# Mutations at a nanobody interface with a Nitrospirota adaptor protein

Target, an adaptor protein from unclassified Nitrospirota (possibly a single domain of it): MPTEITTTGTDTGLDARVIVFNCECHTYQQVIALFCQYIPGMTSSKAFELAWEIDHDGEAVVFAGPLKQAEEIAAKLAGGGLRVAVQ

Starting binder, a 118-residue nanobody (VHH): QVKLEESGGGLVQAGGSLRLSCAASGSTFSIFMMGWFRQAPGKEREFVADIITSDGFTYYADSVKGRFTIYRDNYKNTVYLQMNSLKPEDTAVYYCNAFDTSTFENYWGQGTQVTVSS

Predicted structure:
Amino acid sequence: MPTEITTTGTDTGLDARVIVFNCECHTYQQVIALFCQYIPGMTSSKAFELAWEIDHDGEAVVFAGPLKQAEEIAAKLAGGGLRVAVQ
Amino acid sequence: QVKLEESGGGLVQAGGSLRLSCAASGSTFSIFMMGWFRQAPGKEREFVADIITSDGFTYYADSVKGRFTIYRDNYKNTVYLQMNSLKPEDTAVYYCNAFDTSTFENYWGQGTQVTVSS
Repeated sequence: MPTEITTTGTDTGLDARVIVFNCECHTYQQVIALFCQYIPGMTSSKAFELAWEIDHDGEAVVFAGPLKQAEEIAAKLAGGGLRVAVQ
Repeated sequence: QVKLEESGGGLVQAGGSLRLSCAASGSTFSIFMMGWFRQAPGKEREFVADIITSDGFTYYADSVKGRFTIYRDNYKNTVYLQMNSLKPEDTAVYYCNAFDTSTFENYWGQGTQVTVSS
């Protein structure tokens, strides 16, 4: 089941954040593969770090940037089945 | 699909070493990462080590870091787990894992038993 995207209009004049939440709907291999495929500039090292952060802390910020880009990335990650919000 | 065959398990004394092998066959072109997991009786299967096929990045569980090394051969269809300084708590069935992006699925071998005696 795709995770619904929640977008808030809080514009501090800087970045929107893409947040991914832990769920039992995906294996960590699927999470890492989606990050490497859809997040610009993602490295294998950072993807593993984020996956562990999500597992351990329940969530992680996986991208920060312009709102339109954040929304596009969030849509792709949600399309892969991840629970995602844009803040 | 992907088929995985593990080998190299066995009985070894504490402090000893073993090398596990996992040969991948079938439709292996889209394998994104391979790795090893293990499961001791009555416990959940736990992560041991992974390697990303495209860049060779490796990652290890804290419990094995410094003692185990995962690597691929030059032909990229076989991964190995070199296990050194083995401890009784390393006793488990070790499973090879491959994640394939074309199917978006994990594939598993049947497992190989590693038993470390004191």

The site is a helical surface formed by target residues Y28, Q29, Q30, I32, A33, L34, C36, Q37, S44, S45 and F48. The starting binder meets it with all three CDR loops, while its framework residues F37 and F47 rest against target Y28. Numbering is sequential along each chain and follows no antibody scheme.

All structures and binding effects here come from computation, with no experimental measurement. Each design is made from and compared with the parent sequence, the leading sequence at that point.

## CDR loop contacts and their neighbors

The F57I design is a much poorer predicted binder than the starting sequence. In the parent, F57 of CDR2 lies against target S44, S45 and F48, whereas with isoleucine the complex cannot be modelled reliably. A branched side chain probably cannot replace the broad, flat surface that the ring offers this patch.

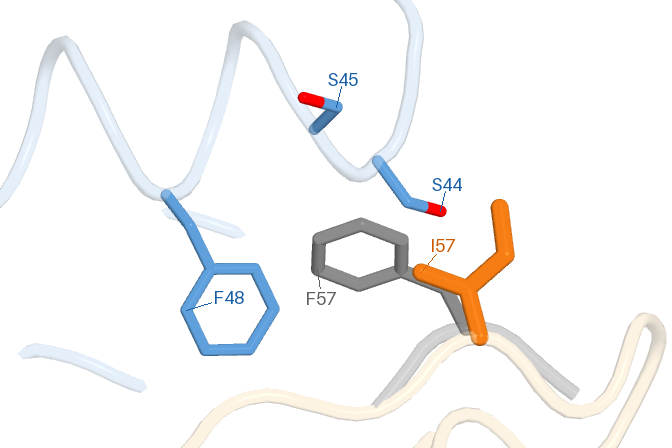
F57I laid onto the parent's pose near target S44, S45 and F48, with the old side chain gray, the new one orange and target residues blue. Throughout, dashed lines are the polar contacts of just the one model drawn; a bond that most other predictions lack is treated as absent in the text.

I31L+M33F, in CDR1, is strongly disfavored by the calculation. Binder I31 has no stable contact, M33 touches target Q29 and F48, and the variant finds no dependable binding position. A rigid ring may fit poorly where flexible methionine sat, although the effects of the two mutations cannot be separated.

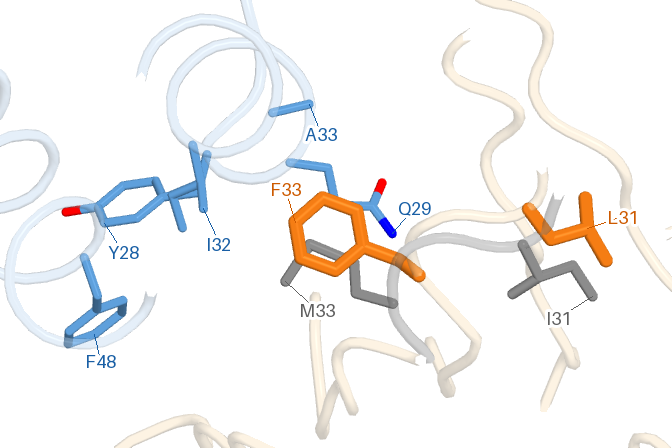
I31L+M33F with target Y28, Q29, I32, A33 and F48.

With T103I, predicted affinity is essentially unchanged, and the parent sequence is kept. Neither threonine nor isoleucine at this CDR3 position engages the target consistently. Hydrogen bonds from binder N97 to target Q29 and from binder N106 to target T27 disappear, suggesting that these particular bonds contribute little.

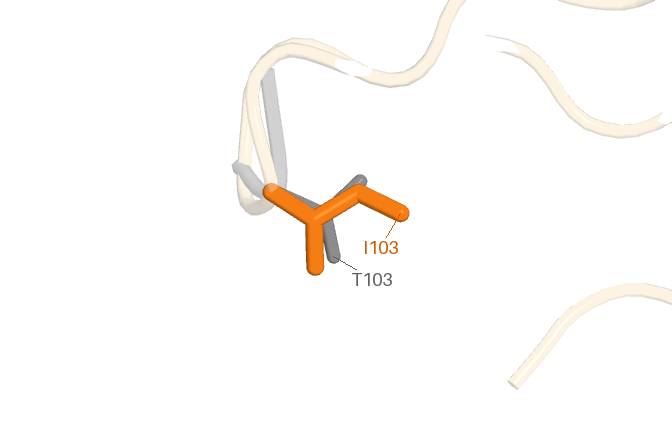
T103I, with no target residue close enough to be drawn.

I52V+G56D outperforms the parent in silico and becomes the new parent sequence. In CDR2, I52 contacted target F48, and the shorter valine meets both S44 and F48. Position 56 has no persistent contact as glycine or aspartate, and the bond from binder N106 to target T27 is lost. Valine may let the loop settle more closely, or aspartate may alter its shape or charge, so the gain belongs to the pair.

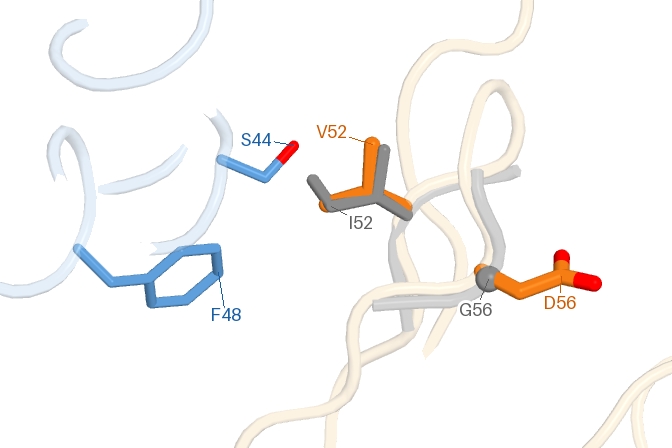
I52V+G56D with target S44 and F48.

## CDR1 position 32

Predicted affinity is far lower with F32Y. Binder F32 sits on a largely nonpolar patch of target I32, A33 and C36, and the tyrosine variant yields no trustworthy model of the complex. The added hydroxyl plausibly lacks either room or a polar partner there.

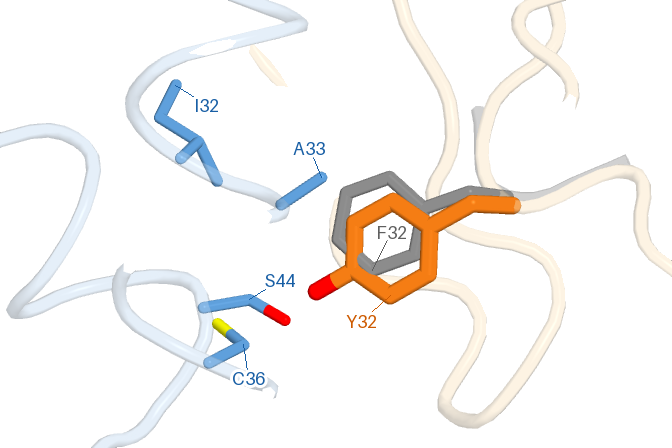
F32Y with target I32, A33, C36 and S44.

F32W also underperforms by a wide margin in silico. Tryptophan reaches the same target residues as phenylalanine, I32, A33 and C36, so the contacts alone do not explain the loss. Together with the tyrosine result, it suggests that the patch accommodates larger rings poorly.

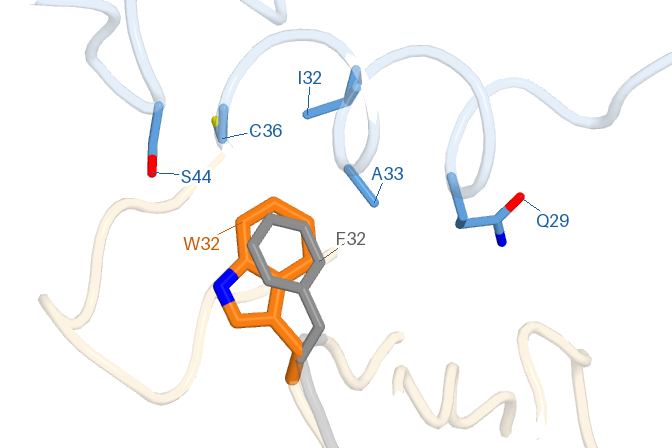
F32W with target Q29, I32, A33, C36 and S44.

## CDR3 and the CDR2 flank

N106E is a poorer predicted binder. The CDR3 asparagine hydrogen-bonds to target Q29, while the longer, charged glutamate makes no lasting contact. Binder F37 and D50 gain contact with target Q29, but binder F99 loses it, and binder F104 leaves target Q30. A neutral amide, able to donate as well as accept hydrogen bonds, may help position CDR3.

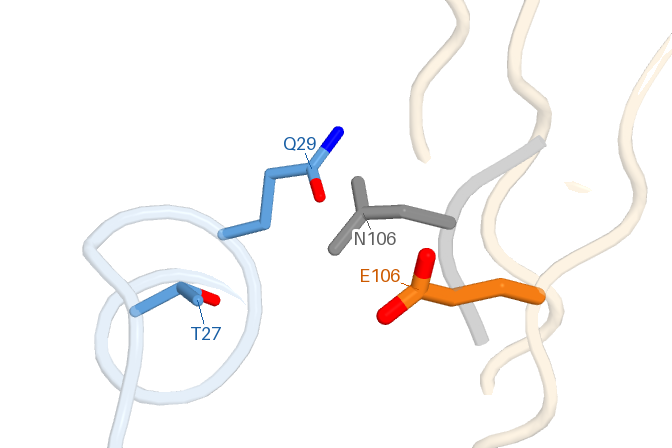
N106E with target T27 and Q29.

The calculation heavily disfavors V52Y+T101L. Tyrosine at binder position 52 touches target I32 and S44 in place of S44 and F48. In CDR3, T101 only grazed target A33, and leucine now reaches target Q37. Binder D55 gains a hydrogen bond to the backbone of target S44, while binder M33 loses contact with target I32. The bulky tyrosine may displace its neighbors, but neither mutation is tested alone.

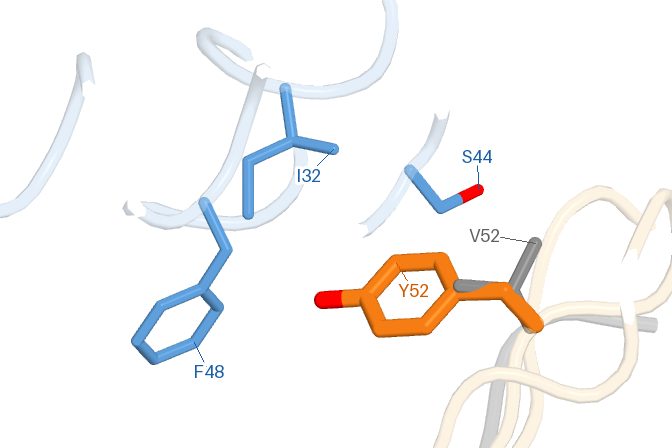
V52Y with target I32, S44 and F48.

For F32W+F104V, predicted affinity is much lower. In the parent, binder F32 covers target I32, A33 and C36, and F104 of CDR3 lies along target H26, Q30 and L34. The variant cannot be placed on the target with confidence. Since F32W alone carries a large penalty, this design says little about the valine.

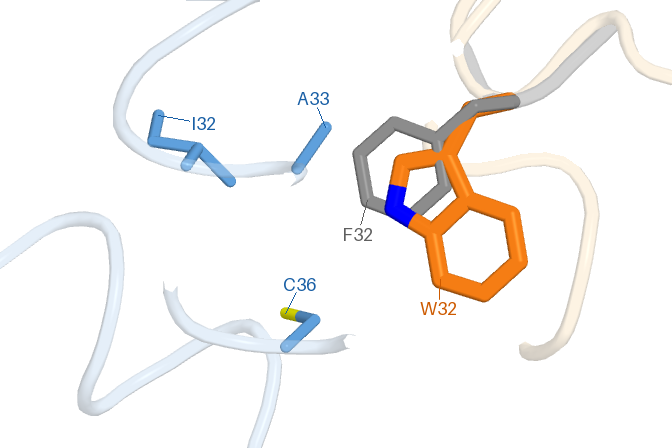
F32W laid onto the parent's pose near target I32, A33 and C36.

F99Q falls far short of the parent in silico. The ring of F99, in CDR3, spans target Q29, Q30 and A33, and with glutamine no reliable complex emerges. Although two of these partners are polar, the surface appears to suit a ring, which can cover the alanine and the methylene groups of the glutamines.

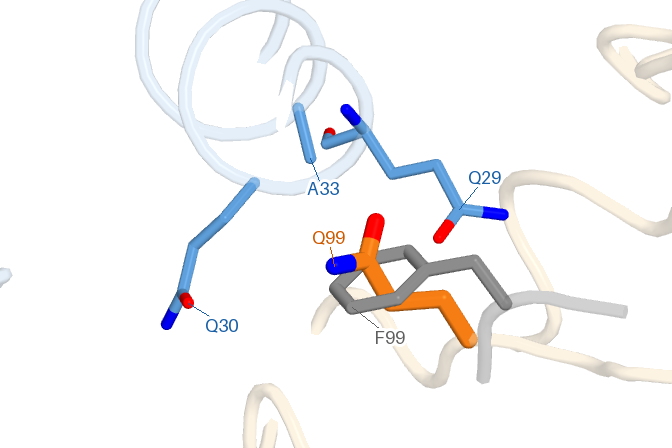
F99Q with target Q29, Q30 and A33.

D55G+N106A is a far poorer predicted binder. The parent has hydrogen bonds from D55 to target S44 and from N106 to target Q29. Neither replacement holds a contact, and the nanobody adopts a different orientation. These bonds may jointly help to align CDR2 and CDR3, though their individual shares are unknown.

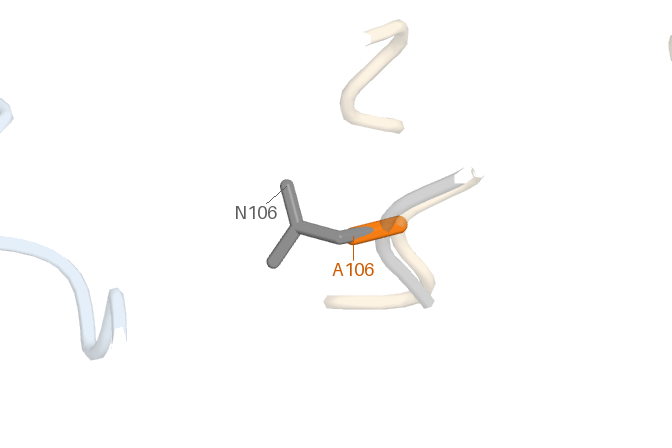
N106A, with the parent binder laid onto the new pose and no target residue close enough to be drawn.

## Positions 57 and 104

F57L is strongly disfavored in the calculation. The contacts of binder F57 with target S44, S45 and F48 give way to an uncertain binding arrangement. Leucine is hydrophobic and, like phenylalanine, unbranched at its beta carbon, so the missing feature is probably the size or flatness of the ring.

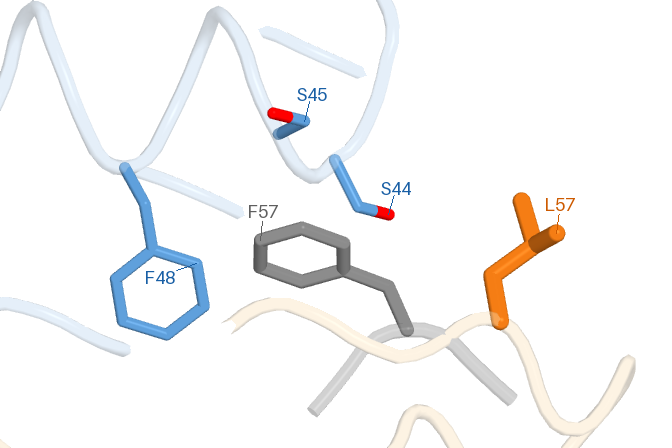
F57L with target S44, S45 and F48.

F104L+E105D lowers predicted affinity. Where binder F104 rested on target H26, Q30 and L34, leucine only brushes Q30. Neither acid at binder position 105 makes a regular contact. Reduced coverage at position 104 is the likelier cause, although an effect of E105D on the loop is not excluded.

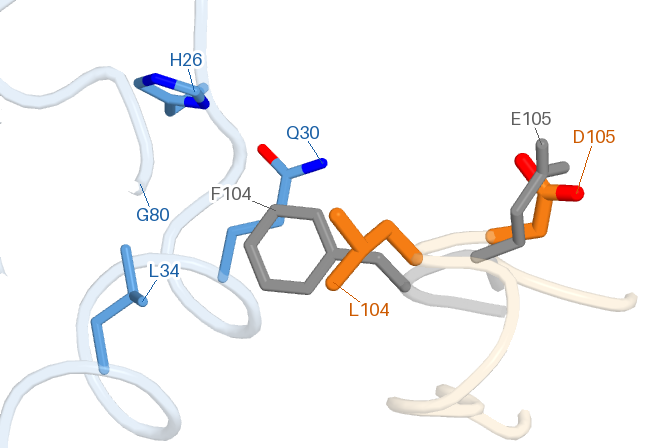
F104L+E105D with target H26, Q30, L34 and G80.

F29S+F104L likewise underperforms in silico. Binder position 29, in CDR1, has no consistent target contact before or after, and L104 here keeps none of the ring's contacts with target H26, Q30 and L34. Two losses sharing F104L suggest that leucine lacks the necessary reach, though both include a second mutation.

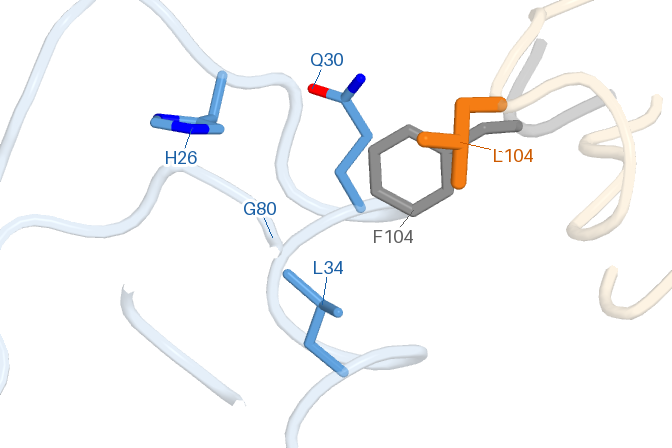
F104L with target H26, Q30, L34 and G80.

## The CDR2 face at target S44 and F48

With F57V, the design is a much poorer predicted binder. Valine is the smallest replacement tried for the ring that covers target S44, S45 and F48, and it too leaves the placement of the nanobody unresolved. The three aliphatic substitutions together argue for an aromatic side chain here.

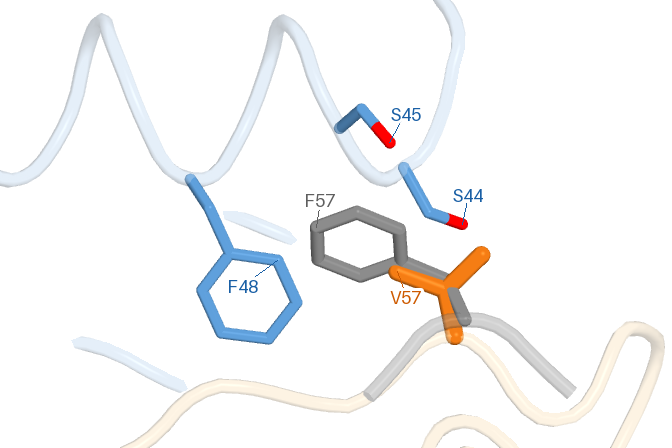
F57V with target S44, S45 and F48.

V52S sharply lowers predicted affinity. Binder V52 nestles against target S44 and F48, whereas serine gives no convincing model of the bound state. Losing nonpolar surface beside the target's ring is a plausible cause. Given the earlier isoleucine, valine and tyrosine designs, a compact hydrophobic residue seems the best fit.

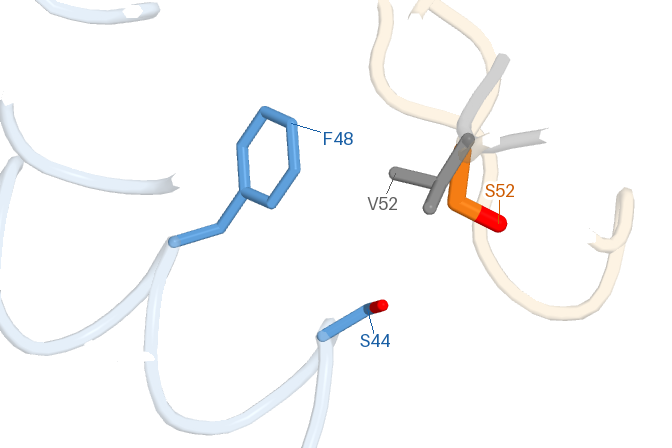
V52S laid onto the parent's pose near target S44 and F48.

S54A+F57I greatly underperforms the parent in silico. Binder S54 has no stable contact to lose, but F57 again gives up its ring beside target S44, S45 and F48, and the model is unreliable. This matches F57I alone, with no sign of compensation from S54A or the inherited CDR2 mutations.

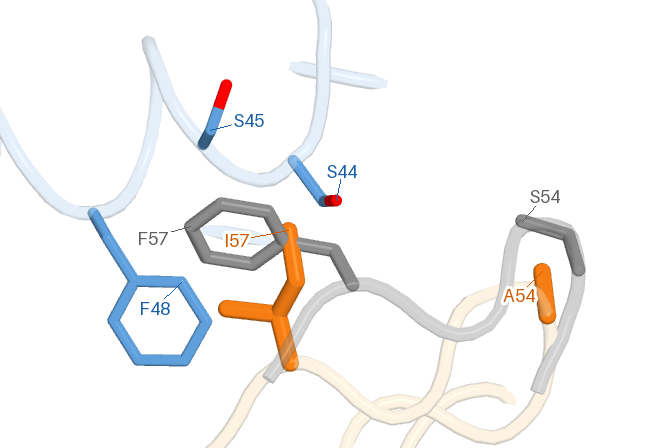
S54A+F57I with target S44, S45 and F48.

## The helix around target A33

F32M is favored by the calculation and becomes the parent sequence, which retains I52V+G56D. Methionine keeps the contacts that phenylalanine made with target I32, A33 and C36, and binder F104 gains contact with target A33. A slim, flexible, nonpolar chain may conform to this patch and let CDR3 approach, consistent with the penalties for the larger tyrosine and tryptophan.

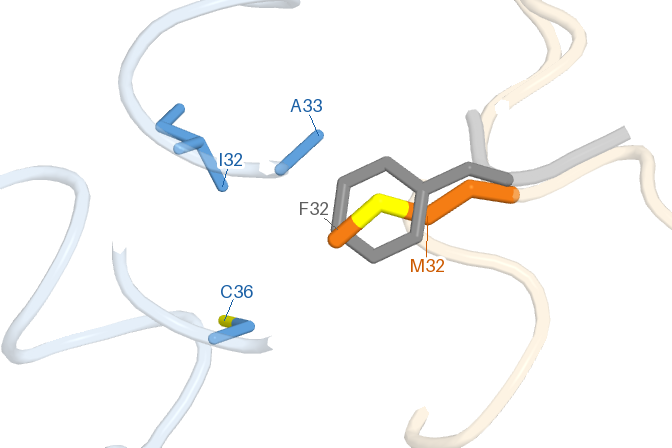
F32M with target I32, A33 and C36.

F99Y+F104I is a poorer predicted binder than this parent. Tyrosine preserves the contacts of binder F99 with target Q29, Q30 and A33, but isoleucine does not maintain those of F104 with target Q30, A33 and L34. Binder M33 also leaves target I32, and binder N106 loses its hydrogen bond to target Q29. The loss resembles those seen with leucine at position 104, although the tyrosine hydroxyl could contribute.

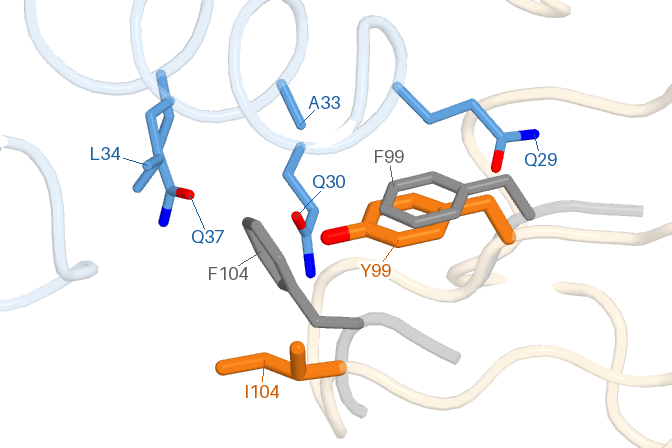
F99Y+F104I with target Q29, Q30, A33, L34 and Q37.

## The resulting interface

The best design overall carries F32M+I52V+G56D: QVKLEESGGGLVQAGGSLRLSCAASGSTFSIMMMGWFRQAPGKEREFVADIVTSDDFTYYADSVKGRFTIYRDNYKNTVYLQMNSLKPEDTAVYYCNAFDTSTFENYWGQGTQVTVSS

It is a far better predicted binder than the starting nanobody, and its interface is modelled with moderate confidence.

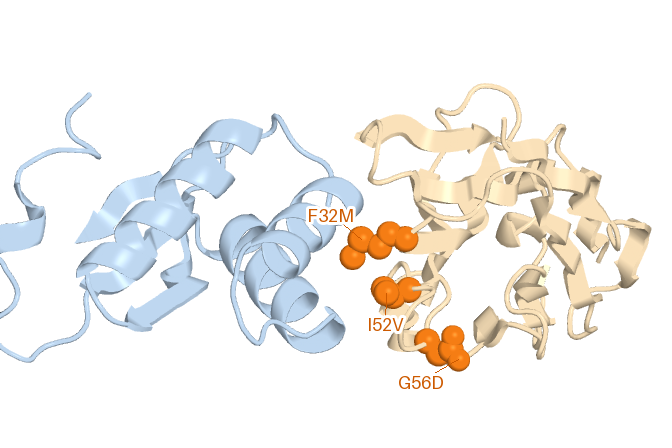
The whole final complex, with the target pale blue, the binder pale orange and side chains that differ from the start as orange spheres.

The predictions favor flat aromatic surfaces at binder F57, over target S44, S45 and F48, and at binder F99, over target Q29, Q30 and A33. They also favor F104 against target Q30, A33 and L34, although every replacement there accompanies another mutation. The target patch of I32, A33 and C36 is best served by flexible methionine at binder position 32, and position 52 suits a compact hydrophobic residue such as valine, tested only with G56D.

Around these contacts, the final model retains binder M33 against target Q29 and I32, and binder Y59 against target I32 and F48. Binder D50, N97 and N106 hydrogen-bond to target Q29, and binder D55 to target S44. Among these polar residues, the evidence is most direct for keeping asparagine at 106.

The predictions argue against aliphatic replacements at binder positions 57 and, less directly, 104, larger rings at 32, serine at 52, glutamine at 99 and glutamate at 106. For this target, they favor a binder that keeps its broad aromatic contacts, fits slimmer nonpolar side chains alongside them and offers polar partners to target Q29 and S44.